User: The target is a polymerase beta nucleotidyltransferase domain-containing protein.

Target sequence: MNNEKCITKKQAVELVKKFIEFELDKELWYQNIKEYLSAVIFYGSVAKGINRADSDIDILFFLPLEIEEKYTTGEYVYRFEEKEINIVIRSIERLRKIAVEKNDEFQKEIFRESEIIWSKDEEVAELISIINS

Starting minibinder: MSEADRRLFAFVMRQARVELAAKGETPEAVEDLEFRQVGARAANRVFDERSGDPEPRAGIKRLRRALFRAGRDPELLAELRRLAAQ

Co-folded model of the target and the binder:
Amino acid sequence: MNNEKCITKKQAVELVKKFIEFELDKELWYQNIKEYLSAVIFYGSVAKGINRADSDIDILFFLPLEIEEKYTTGEYVYRFEEKEINIVIRSIERLRKIAVEKNDEFQKEIFRESEIIWSKDEEVAELISIINS
Amino acid sequence: MSEADRRLFAFVMRQARVELAAKGETPEAVEDLEFRQVGARAANRVFDERSGDPEPRAGIKRLRRALFRAGRDPELLAELRRLAAQ
Repeated sequence: MNNEKCITKKQAVELVKKFIEFELDKELWYQNIKEYLSAVIFYGSVAKGINRADSDIDILFFLPLEIEEKYTTGEYVYRFEEKEINIVIRSIERLRKIAVEKNDEFQKEIFRESEIIWSKDEEVAELISIINS
Repeated sequence: MSEADRRLFAFVMRQARVELAAKGETPEAVEDLEFRQVGARAANRVFDERSGDPEPRAGIKRLRRALFRAGRDPELLAELRRLAAQ
């Protein structure tokens, strides 16, 4: 394998889908929360196309606040097919807040070049559209 | 662990101590998973309060990863408990 090759955004999305389906689905914590997921978001340097060959793959899970509070134990870190995959869990309520905050350009920038891997409904796409407007 | 990170981690983890105290718990005695969850909530609160300041946020992300690793690293967990207890 060639550690010098940079993964593309498209390749990273496919890698993440494979990771979730074949590896993460075996994790007890994920089994407990997957029915409550509002969305799965791909973000970070790979999503922006500014990654290095050794860049991590950053994923964001959105959950309802009360579920997010039970299951936040930090950033979940996995190694899959020679990539480090980091999962951050935040609440959908926080995304709603970010979409309406006038002074939070740093938080809004996180979502401008993000990609929705999966979502339960159209709310997350609508909120990200508001952030991008 | 850098000295700046140690100070930041201690600051955040002492906020976890406050939340535990409200439940009648201590950083020393609370169950491992609950300690990590309370710590992660405190880390997220501080992250959100530091909007627009990238330097402290990088340290908080390192703390969140440390809280995850502490689930499989008893020495790291013990250090995080000590920081909360200070």

Advisor: All structures and binding changes described here are computed predictions, not experimental observations.

User: What does p.Arg65Lys do to the binder?

Advisor: Arg65, on binder helix 3, forms salt bridges with target Asp56 and Glu75 and rests against Glu75 and Val77. The mutation is predicted to be strongly beneficial and is carried forward. Lysine keeps the packing but bridges target Asp56 and Glu84, so its compact charged tip may suit this acidic patch better. Elsewhere, binder Arg36, Phe47 and Phe68 gain contacts with target Thr73, Phe106 and Gly74, respectively, while binder Gln37 loses its contact with target Thr73, and binder Ser51 its hydrogen bond to target Asp104.

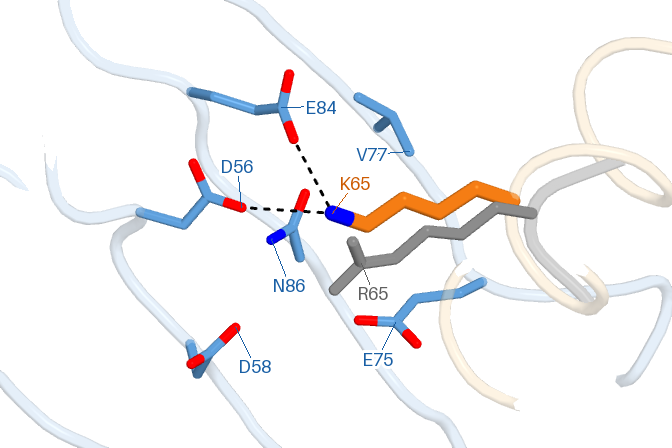
The p.Arg65Lys site, with the old side chain gray, the new one orange, and target residues including Asp56, Glu75 and Glu84 blue. In every panel, a dashed line is a polar contact in that particular model; the discussion ignores those that don't recur across predictions.

User: How about p.Ser51Leu + p.Lys61Val + p.Lys65Arg?

Advisor: Binder loop residue Ser51 grazes target Phe106. On binder helix 3, Lys61 pairs with target Asp58 and Glu75, and Lys65 with target Asp56 and Glu84. This mutant is predicted to impair binding severely relative to the running best. No reliable complex emerges. Removing a positive charge from the acidic patch may contribute, but the mutations cannot be separated here.

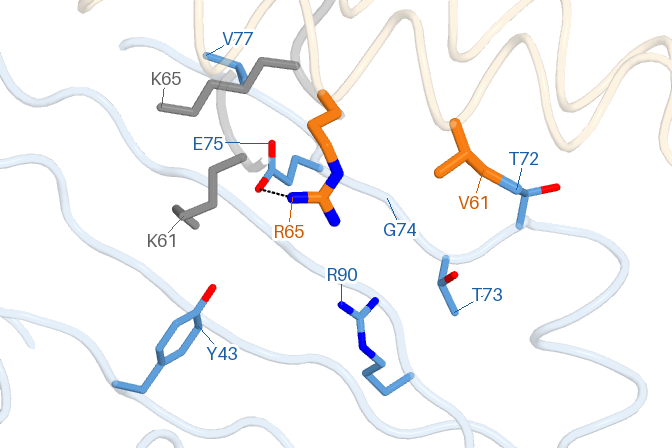
The p.Lys65Arg and p.Lys61Val sites, with target Tyr43, Glu75 and Val77.

User: And p.Ala21Ser + p.Ser51Gly + p.Phe68Trp?

Advisor: In the binder, Ala21 on helix 1 has no consistent target contact, Ser51 brushes target Phe106, and Phe68 on helix 3 lies along target Gly74 through Val77. The combination is predicted to improve binding and becomes the running best. Binder Ser21 and Gly51 add no contacts, whereas Trp68 extends the packing to target Tyr78 and makes a backbone-to-backbone hydrogen bond with target Thr73. The larger ring plausibly covers this strand better, though the other mutations may share the credit.

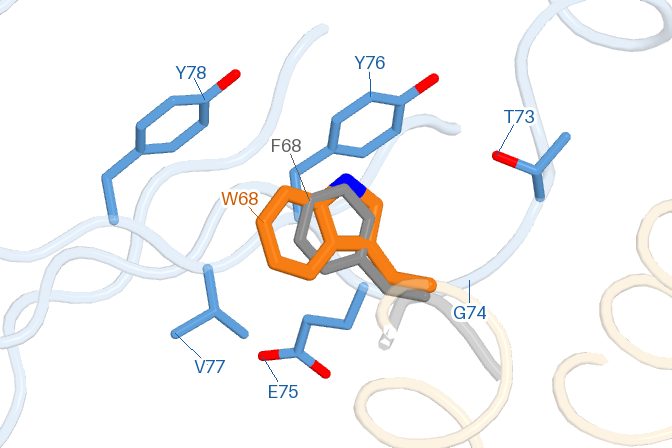
The p.Phe68Trp site beside target Thr73 through Tyr78.

User: What happens with p.Arg57Asn + p.Lys65Thr + p.Trp68Lys?

Advisor: All sit on binder helix 3, where Arg57 meets target Phe106 and Glu109, Lys65 bridges target Asp56 and Glu84, and Trp68 covers target Gly74 through Tyr78. Together they are predicted to be highly deleterious. The binder has no dependable placement, perhaps because salt bridges and aromatic packing are removed at once.

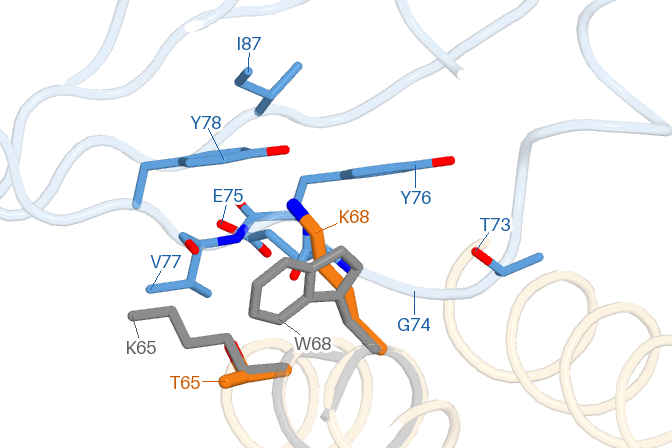
The p.Trp68Lys and p.Lys65Thr mutations overlaid on the earlier pose, with target Thr73 through Tyr78.

User: What about p.Arg57Met alone?

Advisor: Binder Arg57 leans on target Phe106 and forms a salt bridge with target Glu109. Methionine is predicted to impair binding. It retains the ring contact but loses the salt bridge, suggesting that charge matters here alongside packing.

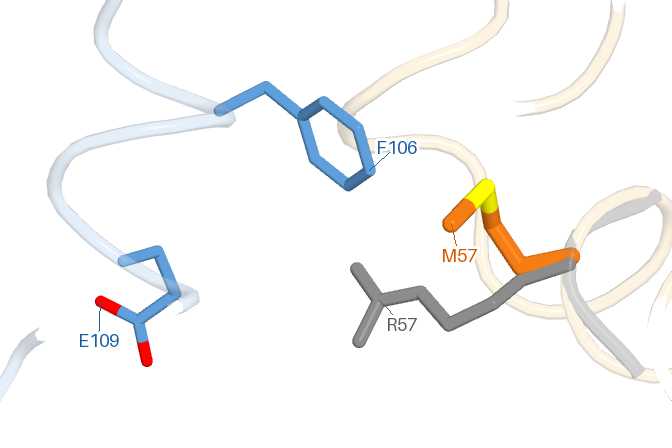
The p.Arg57Met site with target Phe106 and Glu109.

User: How does p.Ala40Gly + p.Lys65Arg + p.Trp68His fare?

Advisor: Ala40, on binder helix 2, nestles against target Thr72 and Thr73, while binder Lys65 and Trp68 hold the acidic patch and the strand. The mutant is predicted to be strongly deleterious. Binder Gly40 makes only faint contact, and His68 covers just target Glu75 and Tyr76. Binder Arg36 also loses its bond to the target Thr73 backbone, and binder Arg64 its bridge to target Glu75. Since binder Arg65 keeps lysine's bridges and adds a hydrogen bond to target Asn86, reduced packing seems the likelier cause.

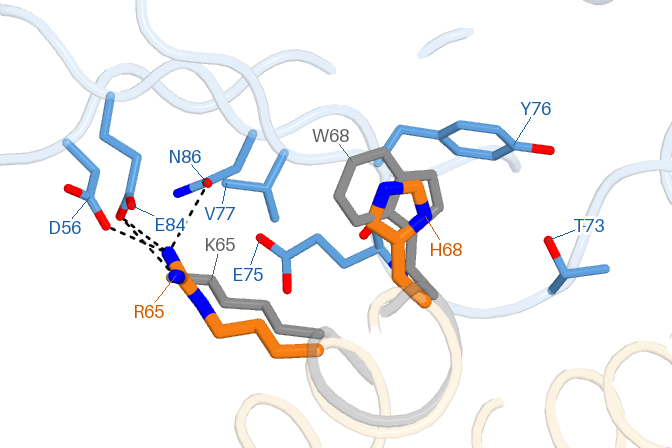
The p.Trp68His and p.Lys65Arg sites, with target Asp56, Glu75, Tyr76, Glu84 and Asn86.

User: What does p.Lys61Asn do?

Advisor: Binder Lys61 bridges target Asp58 and Glu75. Replacing it with asparagine is predicted to impair binding greatly. The new residue only skims target Glu75, and binder Arg64 loses its bridge to that glutamate and its packing against target Gly74. A short, uncharged amide probably cannot satisfy these carboxylates.

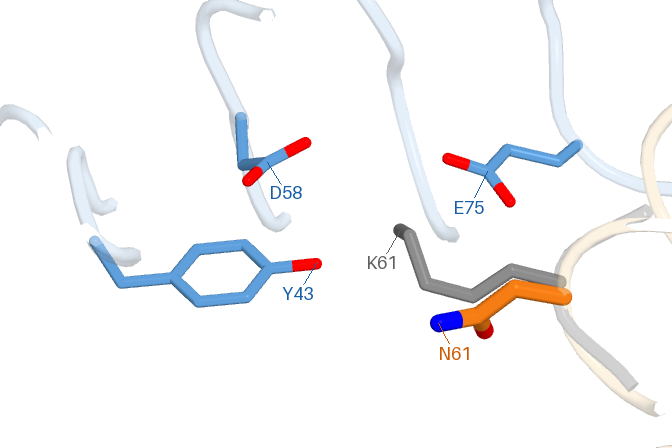
The p.Lys61Asn site with target Tyr43, Asp58 and Glu75.

User: And p.Phe47Gln + p.Gly51Trp + p.Trp68Val?

Advisor: Phe47, on binder helix 2, sits against target Phe106, which binder Gly51 grazes, and binder Trp68 spans the target strand. This set is predicted to be severely deleterious. No trustworthy arrangement results. Losing aromatic contacts on both helices could explain that, as could new bulk in the loop.

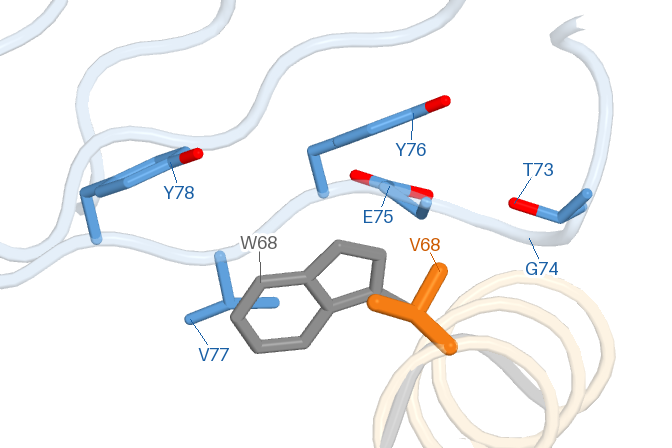
The p.Trp68Val mutation overlaid on the earlier pose, with target Thr73 through Tyr78.

User: What about p.Ala4Ile + p.Leu33Asp + p.Trp68Phe?

Advisor: In the binder, Ala4 on helix 1 makes no lasting target contact, Leu33 on helix 2 brushes target Thr73, and Trp68 reaches from target Thr73 to Tyr78. The mutant is predicted to be deleterious. Contacts at binder positions 4 and 33 are unchanged, but Phe68 lacks the backbone bond and the reach to target Tyr78, and binder Arg36 loses its bond to the target Thr73 backbone. This supports a preference for tryptophan without isolating it.

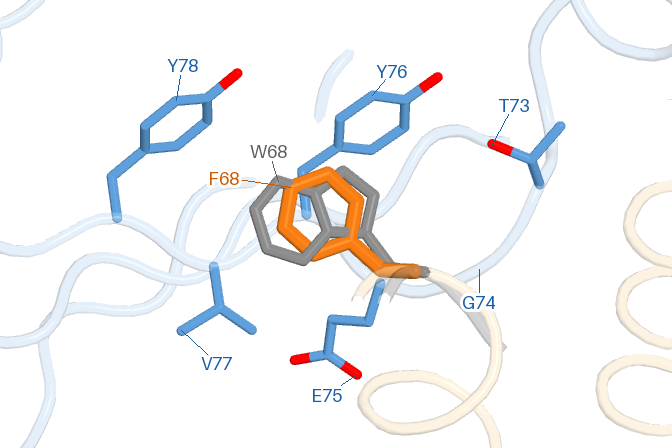
The p.Trp68Phe site along target Thr73 through Tyr78.

User: How does p.Gly51Met + p.Gly52Phe + p.Arg64Lys compare?

Advisor: Both binder loop glycines lightly touch target Phe106. Arg64, on binder helix 3, lies against target Gly74 and Glu75, holding the latter by a salt bridge and a backbone hydrogen bond, close to the like-charged target Arg90. These mutations are predicted to impair binding sharply. With no credible bound structure, contacts cannot say why, though replacing glycines may restrict the loop.

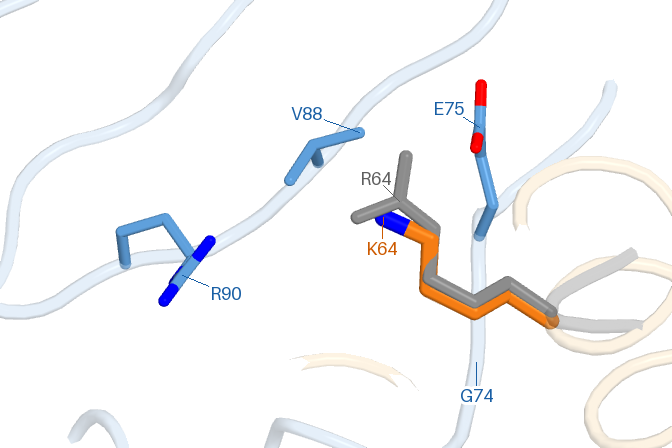
The p.Arg64Lys mutation overlaid on the earlier pose, with target Gly74, Glu75, Val88 and Arg90.

User: What does p.Lys65Arg do by itself?

Advisor: Binder Lys65 pairs with target Asp56 and Glu84 while resting on Glu75 and Val77. The reversion is predicted to be deleterious. Arginine keeps the packing but trades target Glu84 for Glu75, which binder Lys61 and Arg64 already engage. Arginine can reach target Glu84, as in the His68 mutant, but lysine may do so more readily.

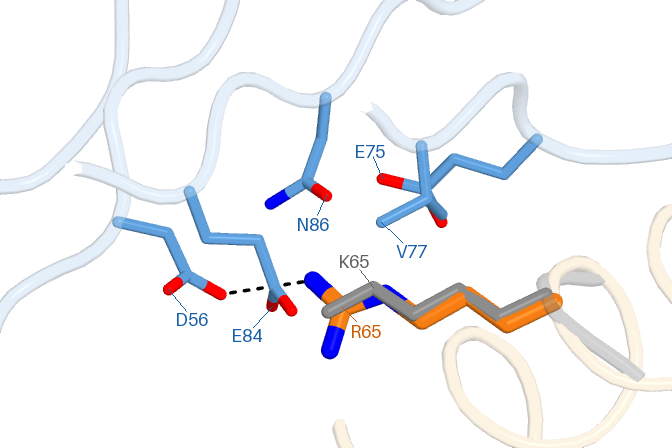
The p.Lys65Arg site with target Asp56, Glu75, Val77 and Glu84.

User: And p.Arg36Tyr + p.Asn44Gln + p.Lys61Met?

Advisor: On binder helix 2, Arg36 hydrogen-bonds to the backbone and side chain of target Thr73, and Asn44 rests against target Arg90. Binder Lys61 bridges target Asp58 and Glu75. The combination is predicted to be highly deleterious, and the binder's position becomes uncertain. Charge loss at 61 is a plausible contributor, given the asparagine result.

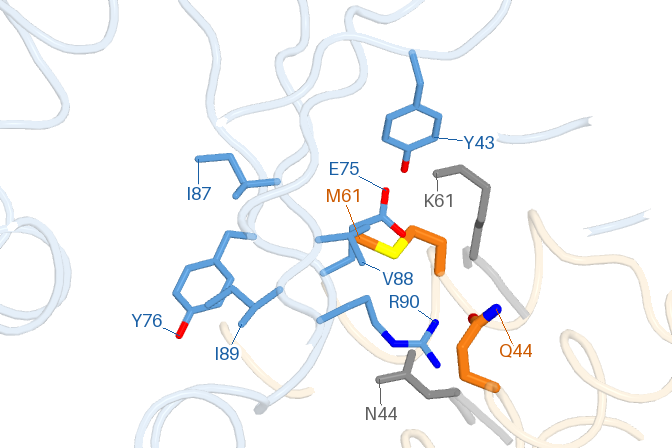
The p.Lys61Met and p.Asn44Gln mutations overlaid on the earlier pose, with target Tyr43, Glu75 and Arg90.

User: What happens with p.Ala40Glu?

Advisor: Binder Ala40 tucks its methyl group against target Thr72 and Thr73. Glutamate is predicted to impair binding drastically. No convincing complex is found, probably because a long, charged side chain fits poorly in so close a contact.

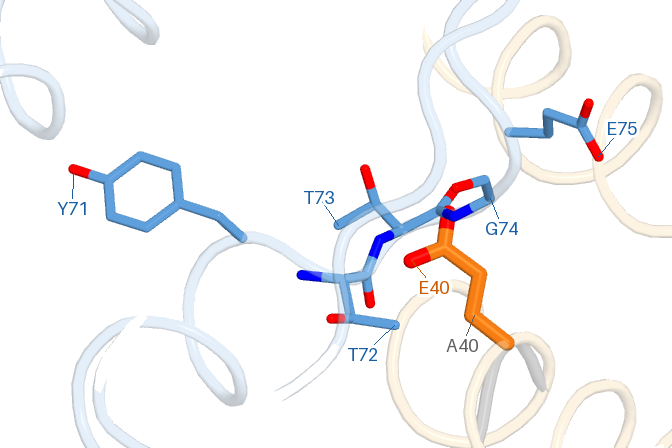
The p.Ala40Glu mutation overlaid on the earlier pose, with target Tyr71 through Glu75.

User: How about p.Lys61Arg?

Advisor: Binder Lys61 pairs with target Asp58 and Glu75. This mutation is predicted to be roughly neutral, and the running best keeps lysine. Arginine makes the same salt bridges, suggesting that either long, positive side chain serves.

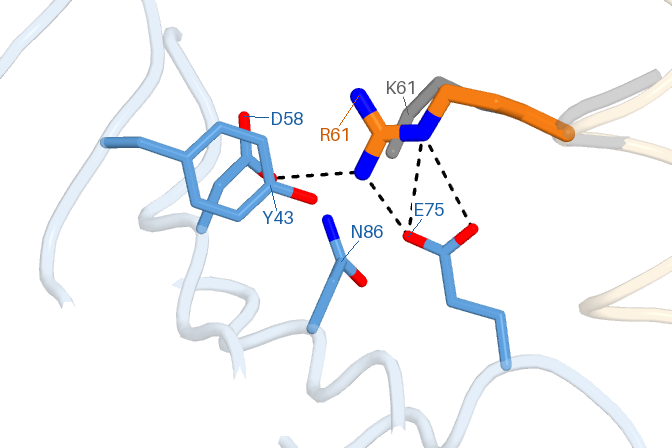
The p.Lys61Arg site with target Tyr43, Asp58, Glu75 and Asn86.

User: What about p.Arg36Lys + p.Phe47Ser + p.Gly52Tyr?

Advisor: Binder Arg36 hydrogen-bonds to target Thr73, while binder Phe47 and, faintly, Gly52 touch target Phe106. The mutant is predicted to be strongly deleterious. Its docking is unresolved, so the cause is unclear, though serine is unlikely to replace an aromatic ring's packing.

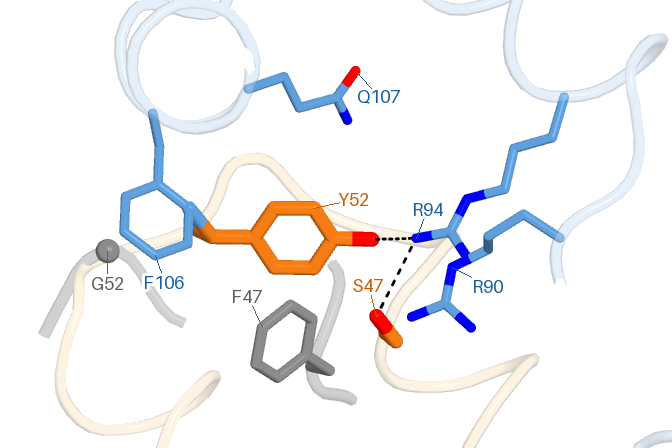
The p.Gly52Tyr and p.Phe47Ser sites, with target Arg90, Arg94, Phe106 and Gln107.

User: And p.Arg36Leu + p.Phe47Tyr + p.Gly51Val?

Advisor: Binder Arg36 holds target Thr73, and binder Phe47 meets target Phe106, with binder Gly51 just in reach. These changes are predicted to impair binding heavily. In the binder, Leu36 loses the hydrogen bonds, Tyr47 leaves target Phe106 for glancing contacts nearby, and Arg57 loses its bridge to target Glu109. New packing by binder Val51 on target Asp104, and binder Lys61 on target Glu75, apparently cannot compensate.

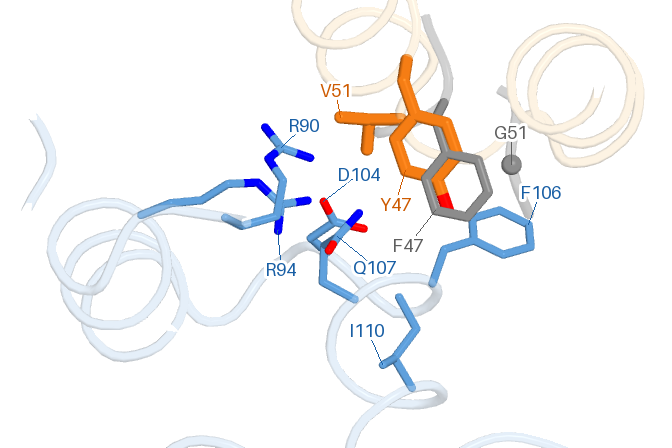
The p.Phe47Tyr and p.Gly51Val sites, with target Arg90, Asp104, Phe106 and Gln107.

User: What does p.Phe47Glu + p.Gly52Asp + p.Trp68Phe do?

Advisor: Binder Phe47 rests on target Phe106, binder Gly52 skims it, and binder Trp68 covers the target strand. The set is predicted to be severely deleterious. Binder Glu47 gains a salt bridge to target Arg90, binder Asp52 grazes target Asp104 through Phe106, and binder Arg57 switches from target Glu109 to Asp104. Binder Phe68 covers only target Glu75 through Val77. The lost aromatic packing may outweigh the new charge pairs.

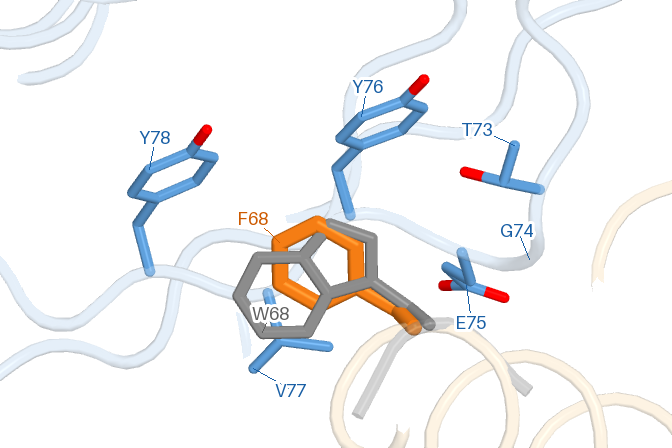
The p.Trp68Phe site with target Thr73 through Tyr78.

User: Which design ranks highest overall?

Advisor: The mutant carrying p.Ala21Ser + p.Ser51Gly + p.Arg65Lys + p.Phe68Trp does. It is predicted to improve binding greatly over the start, and its interface is modelled with confidence.

Its sequence: MSEADRRLFAFVMRQARVELSAKGETPEAVEDLEFRQVGARAANRVFDERGGDPEPRAGIKRLRKALWRAGRDPELLAELRRLAAQ

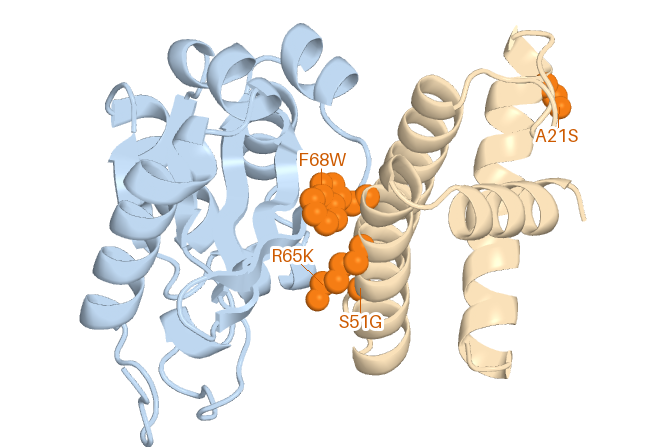
The whole complex, with the target pale blue, the binder pale orange, and side chains that differ from the start as orange spheres.

User: What does this target want from a binder?

Advisor: The predictions favor long, positive side chains along binder helix 3: arginine at 57 for target Phe106 and Glu109, lysine or arginine at 61 for target Asp58 and Glu75, and lysine over arginine at 65 for target Asp56 and Glu84. On binder helix 2, they favor a small alanine at 40 against target Thr72 and Thr73.

Evidence from combined mutations, which is less certain, favors tryptophan at binder position 68 along the target strand, phenylalanine at 47 against target Phe106, arginine at 36 for target Thr73, and glycines at 51 and 52. Binder Gln37, Asn44, Asp48 and Arg64 also carry the modelled interface, with Asp48 bridging target Arg90 and Arg94, but none is varied alone.

The predictions argue against removing the charge at binder positions 57 or 61, placing glutamate at 40 and, more tentatively, shrinking the aromatic side chains or adding bulk to the loop.